Reading a nanobody interface, swap by swap

The target is a putative ATP-dependent zinc protease domain-containing protein from unclassified Euryarchaeota, possibly just one domain of it: MVSERRQQPARTSIGVIEEVTLRGSKGDIRVLARIDTGAARTSLDTDLAARAGLGPVFDRVRVRAAAAHEPEERDVVDARVVIAGREFDVAVAITDRKDMRYHMIVGMDILRDSGFLVDPSKGNGRENEGKRPRRNP

The starting binder is a nanobody: QVQLQESGGGLVQAGGSLRLSCKASGITLSKLVTTWYRQAPGKERELVALIFSSGNTLTVDSVKGRFTISRDNVQNTVYLEMNNLKPEDTAVYYCNAREFRERPSYWGQGTQVTVSS

The site centres on target strands carrying F58, D59, D78 to R80 and D89 to A91, mixing acidic groups with nonpolar surface. The binder meets it with its CDR2 and CDR3 loops and some framework. Numbering is sequential along each chain, rather than by an antibody scheme. Every structure and binding verdict here comes from computation, not experiment. Each trial alters the working design, the best so far.

What happens to affinity when R98->V + F100->V enters the binder? In CDR3, R98 lies against target F58 and forms a salt bridge with target D78, while F100 covers target D78, A79, R80 and D89. Predicted affinity falls sharply, and no reliable bound structure emerges. Two short valines probably cannot reach these partners.

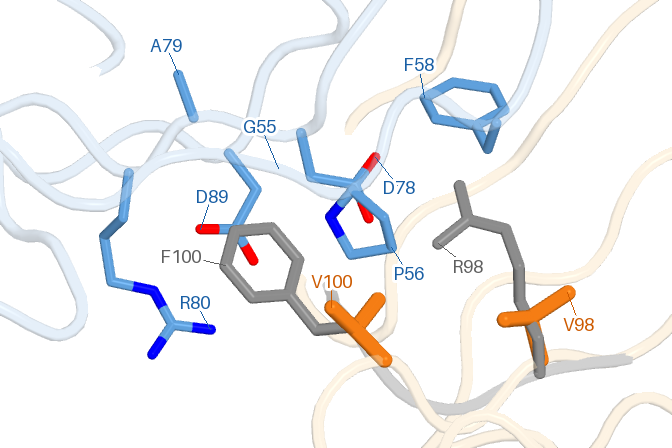
R98->V + F100->V on the earlier pose near target F58, D78 and R80, with old side chains gray, new ones orange and target residues blue. Only one of the repeated predictions is pictured each time, with dashes for its possible hydrogen bonds; the discussion ignores those that don't recur across predictions.

True or false: N56->S + R98->K binds less tightly than the working design. Binder N56, in CDR2, hydrogen-bonds to the backbone of target D89; R98 holds target F58 and D78. True, by a wide predicted margin, with no trustworthy placement. Lysine keeps the charge but lacks arginine's flat end, and serine is shorter than asparagine; either could matter.

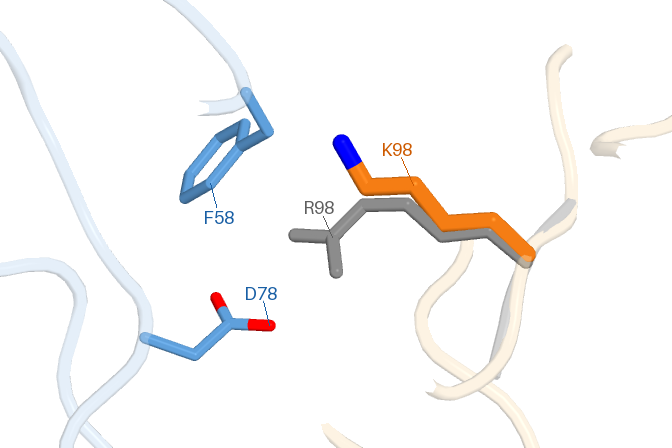
R98->K on the earlier pose, beside target F58 and D78.

Would F52->L + R98->G disrupt binding? Binder F52, in CDR2, rests on target D89, V90 and A91, and R98 bridges to target D78. Yes, modelled binding is severely disrupted, and the complex is uncertain. Losing a ring and an entire side chain probably strips too much surface.

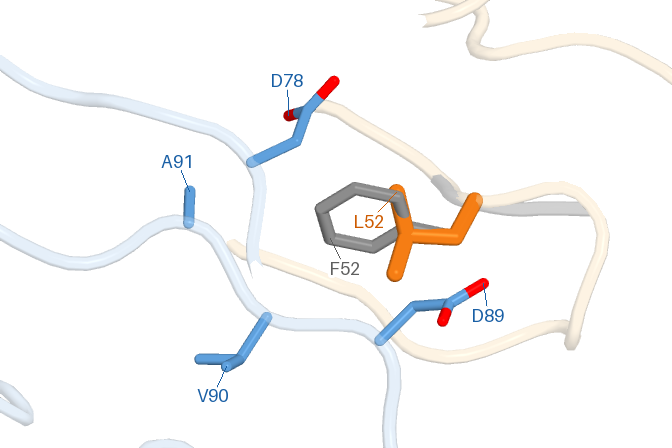
F52->L on the earlier pose, near target D78 and D89 to A91.

Does N56->R + E102->D weaken or strengthen binding? Binder N56 bonds to the target's D89 backbone, while E102, in CDR3, only grazes target P56 and F58. Predicted binding weakens greatly, without a dependable structure. Since E102 does little, the long arginine is the likelier culprit, though this pair cannot prove it.

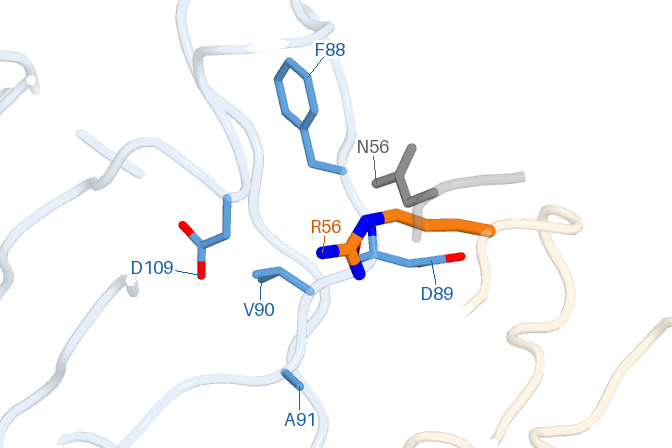
N56->R near target F88, D89 and D109.

How does affinity respond to R98->K + F100->P? These binder residues flank target D78, with R98 also on target F58 and F100 on A79, R80 and D89. Computed affinity plunges, and no convincing complex forms. Proline removes the aromatic face and constrains the loop, which may compound any cost of lysine.

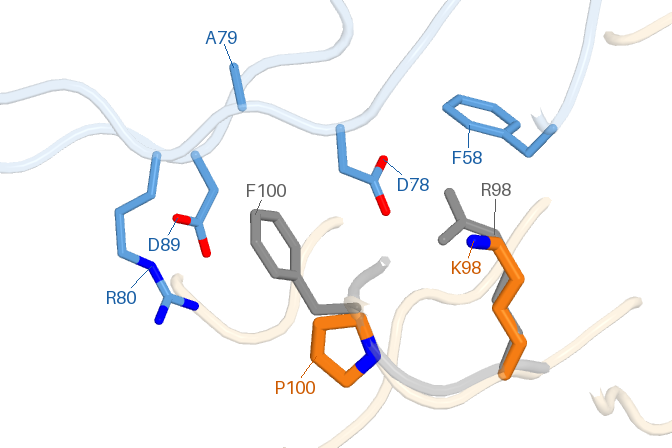
R98->K + F100->P on the earlier pose, near target F58, D78 and R80.

True or false: F52->Y + E99->P binds less tightly than the working design. Binder F52 lies on target D89 to A91; E99, in CDR3, has no lasting target contact. False; it is predicted to bind more tightly, and both swaps are kept. Y52 retains that packing, extends it to target D78, and hydrogen-bonds to D78 and the A91 backbone. P99 makes no steady contact but may stiffen the loop, so either swap could contribute.

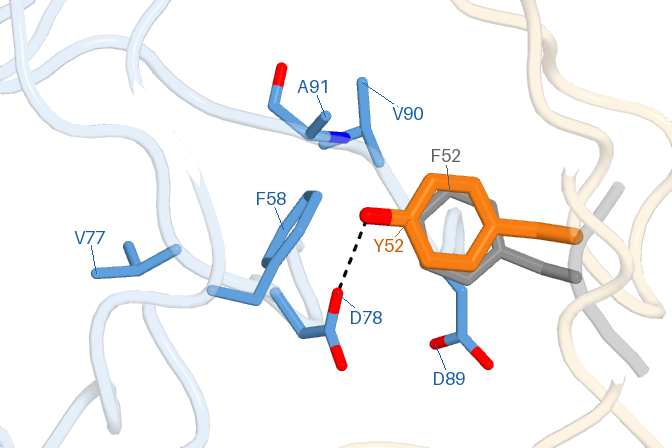
F52->Y among target D78, D89, V90 and A91.

Would Y52->F + R101->G disrupt binding? Binder Y52 supplies those new hydrogen bonds; R101, in CDR3, touches target G24 and bonds through its backbone to target D78. No, modelled binding looks undisturbed, and the working design stays. F52 loses the hydrogen bonds and D78 contact, while G101 keeps its backbone bond. Either both swaps matter little or they offset each other.

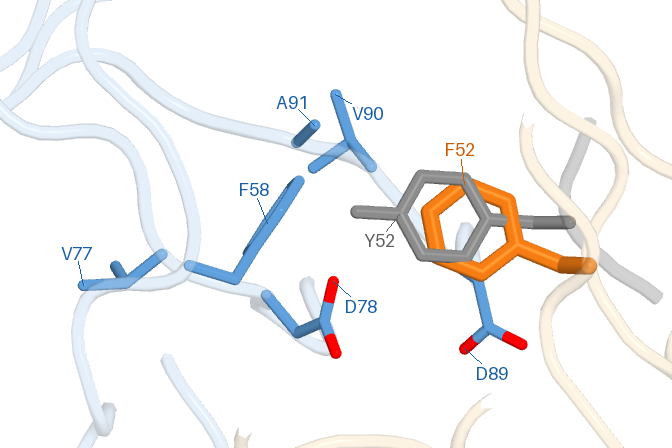
Y52->F near target D78 and D89 to A91.

Does T57->S + F100->Q weaken or strengthen binding? Binder T57, in CDR2, brushes target D109; F100 spans target D78 to R80 and D89. It is expected to weaken drastically, with no credible docking. The serine is a small change, so suspicion falls on flexible, polar glutamine replacing a flat ring.

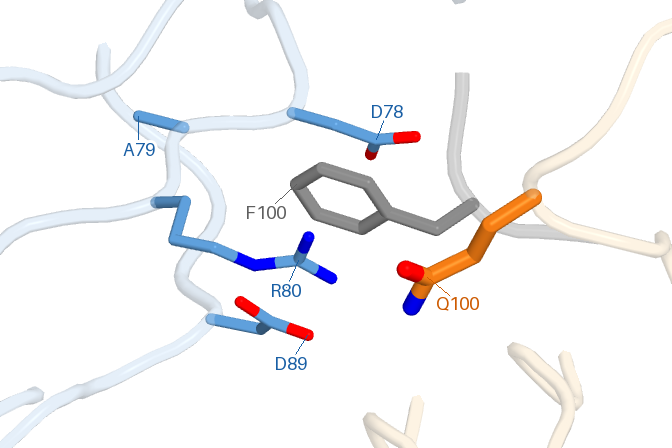
F100->Q on the earlier pose, near target D78 to R80 and D89.

What happens to affinity with L50->F + F100->I? Binder L50, in CDR2, sits against target F58, and F100 against the patch around target A79. Predicted affinity drops steeply, leaving the placement unresolved. Isoleucine is hydrophobic but may be the wrong shape, or the larger F50 may crowd its neighbours.

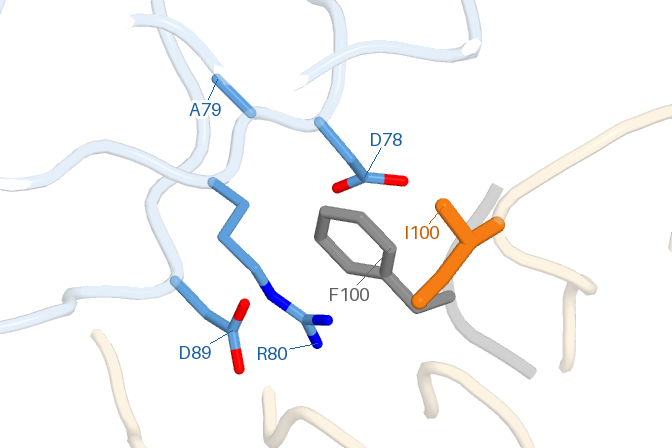
F100->I beside target D78 to R80 and D89.

True or false: L58->F + R101->G binds less tightly than the working design. Binder L58, in CDR2, touches target A91, and R101 meets target G24 and D78. False; computed binding is tighter, and both swaps carry forward. Binder F58 reaches target R41 and V61 as well as A91, and G101 keeps the backbone bond to D78. Binder N56 adds packing on target D89, and R103 bonds to the target's V57 backbone. The ring's wider reach plausibly helps, though its share is not isolated.

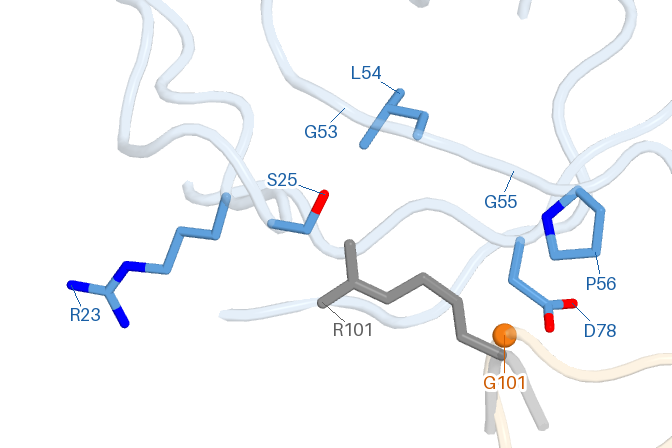
R101->G near target R23, P56 and D78.

Would Y52->P + E102->S disrupt binding? Binder Y52 lies across target D78 and D89 to A91, bonding to D78 and the V90 and A91 backbone; E102 skims target P56, F58 and D78. Yes, predicted binding is weaker. P52 touches only D89, and S102 stays marginal. Binder S54 trades its bond to D89's side chain for one to the backbone, while N56 slides to V90, suggesting that proline reshapes CDR2.

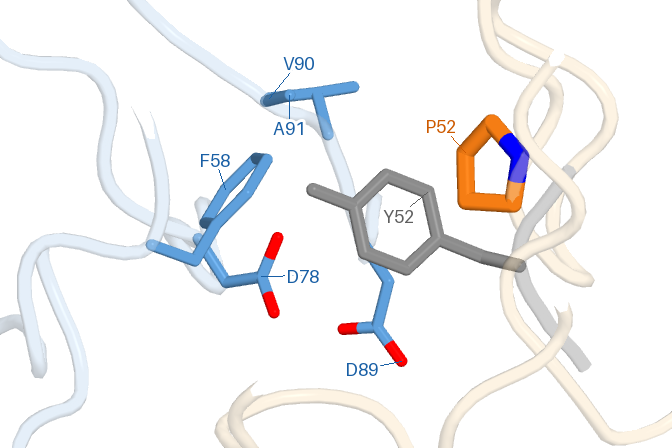
Y52->P near target D78 and D89 to A91.

Does Y52->N + R103->L weaken or strengthen binding? Binder Y52 links target D78 with D89 to A91; R103, in CDR3, meets target P56 and the V57 backbone. Neither; modelled binding is steady, and the working design stands. N52 bonds to the target's D89 backbone, binder N56 moves to target V90 and D109, and L103 lies on target P56 and F58. These gains may compensate for the lost ring.

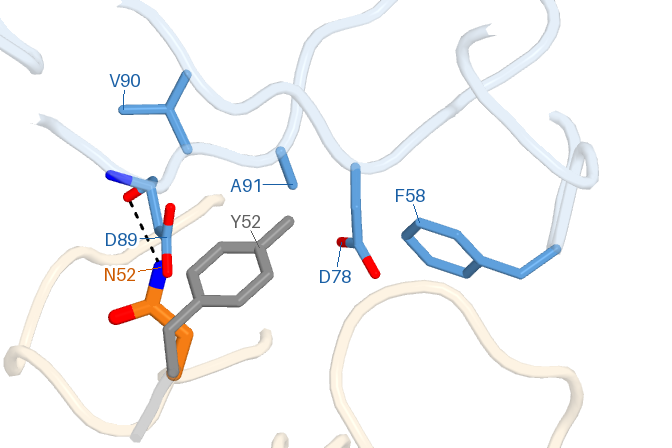
Y52->N near target D78 and D89 to A91.

How does affinity change with S54->H + N56->P? In CDR2, binder S54 hydrogen-bonds to target D89, and N56 rests on that residue and bonds to its backbone. Predicted affinity falls a long way. H54 hardly reaches D89, and P56 touches it but cannot donate a hydrogen bond. Losing both bonds probably loosens the loop; binder R103 also releases target V57.

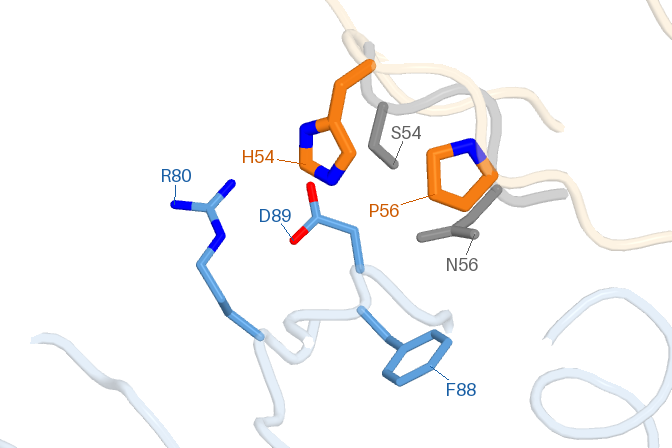
S54->H + N56->P near target R80, F88 and D89.

True or false: S54->N + R98->Y binds less tightly than the working design. Binder S54 bonds to target D89, and R98 engages target F58 and D78. True, the computed loss is large. N54 only skirts target F88 and D89. Y98 contacts and hydrogen-bonds to D78 but leaves target F58, and binder R103 loses its bond to target V57. The missing D89 bond and F58 packing may both count.

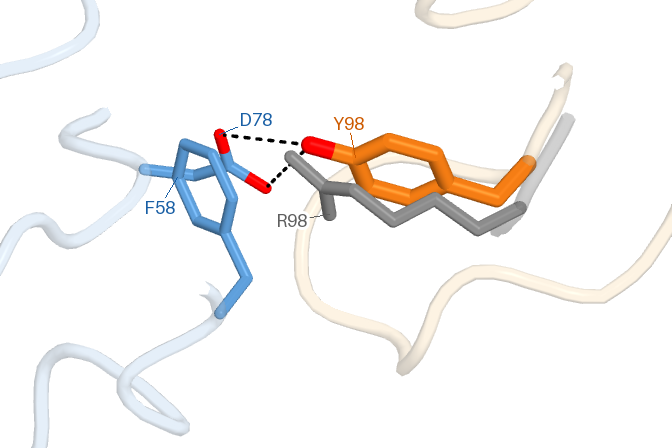
R98->Y beside target F58 and D78.

Would K31->T + R98->H disrupt binding? Binder K31, in CDR1, has no steady target contact; R98 lies on target F58 and pairs with D78. No, predicted binding improves, and both swaps join the working design. T31 also makes no steady contact, while H98 keeps the F58 packing and hydrogen-bonds to D78, so the salt bridge appears dispensable. Binder F58 exchanges target A91 for D109, binder Y37 loses a bond to target D59, and binder D61 loses a salt bridge to target R41. The contacts alone do not explain the gain.

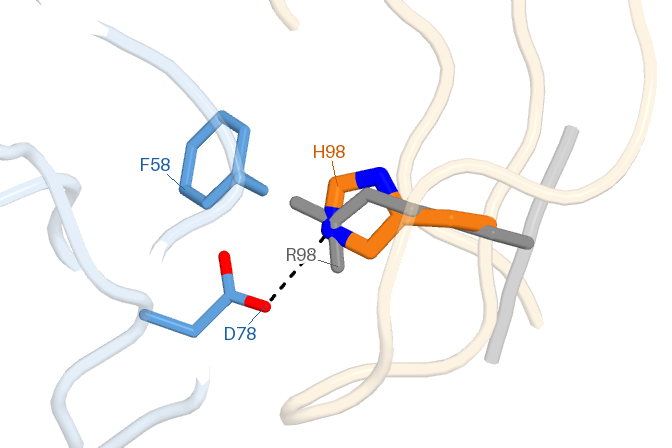
R98->H beside target F58 and D78.

Does F100->S + E102->R weaken or strengthen binding? Binder F100 covers target D78 to R80 and D89, while E102 has only glancing contacts. Modelled binding weakens heavily, and no reliable arrangement is found. Tiny serine probably leaves that patch bare, though the charge reversal may also hurt.

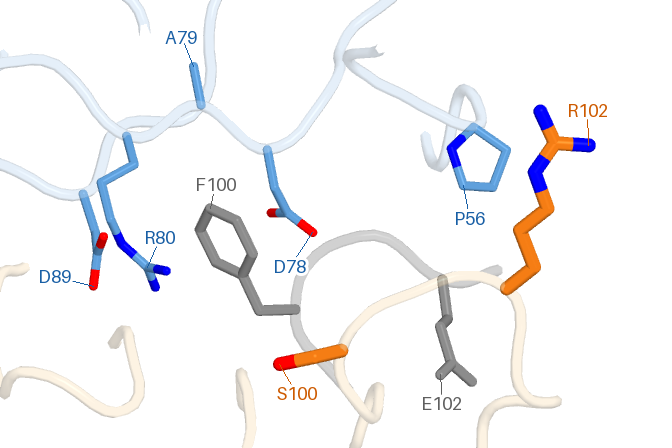
F100->S + E102->R on the earlier pose, near target P56, D78 and R80.

What happens to affinity with N56->I + T57->D? Binder N56 holds target D89, and T57 just brushes target D109. Predicted affinity falls sharply. I56 moves to target F88, giving up the D89 hydrogen bond. D57 gains a salt bridge with target R112 but sits near the like-charged D113, which may cancel the benefit.

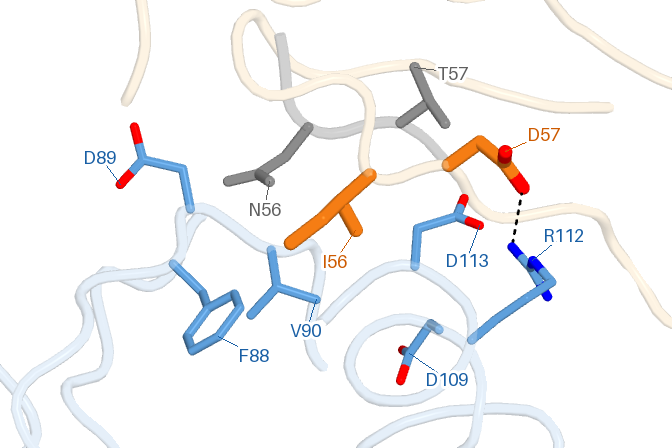
N56->I + T57->D near target F88, D89, R112 and D113.

The best design carries K31->T + F52->Y + L58->F + R98->H + E99->P + R101->G. It is predicted to bind far better than the start, with a confidently modelled interface: QVQLQESGGGLVQAGGSLRLSCKASGITLSTLVTTWYRQAPGKERELVALIYSSGNTFTVDSVKGRFTISRDNVQNTVYLEMNNLKPEDTAVYYCNAHPFGERPSYWGQGTQVTVSS

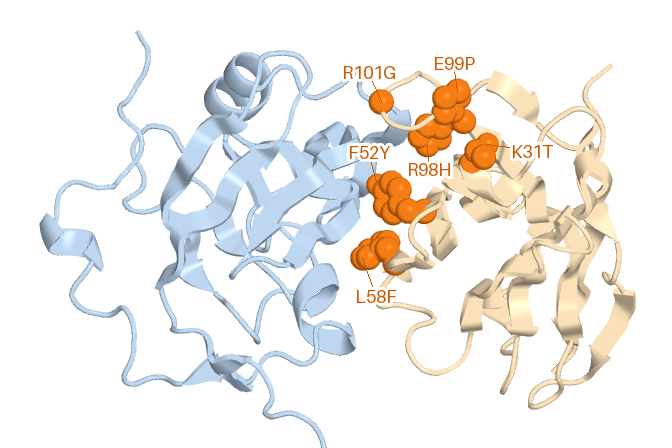
The final complex, target pale blue and binder pale orange, with side chains changed from the start as orange spheres.

Because swaps come in pairs, the lessons are inferences. The predictions favor phenylalanine at binder position 100, covering target D78 to R80 and D89; every variant replacing it fares far worse. At binder 98 they favor a side chain that both lies on target F58 and bonds to D78, as histidine and arginine do. Position 101 can be glycine, since its bond to D78 uses the backbone.

In the binder's CDR2, the predictions favor small polar donors, S54 and N56, facing target D89. Tyrosine at 52 combines packing and hydrogen bonds, although phenylalanine and asparagine are tolerated alongside other swaps. A ring at binder 58 reaches target R41 and D109. Around this core, binder L50 and P104 rest on target F58, Y37 and L47 rest on target D59, and E44 pairs with target R62.

The predictions discourage shrinking binder F100, placing proline at 52 or 56, enlarging S54, or replacing N56. They also warn against choosing by charge alone: both variants with lysine at 98 fare badly, as does the one with aspartate at 57, despite its new salt bridge.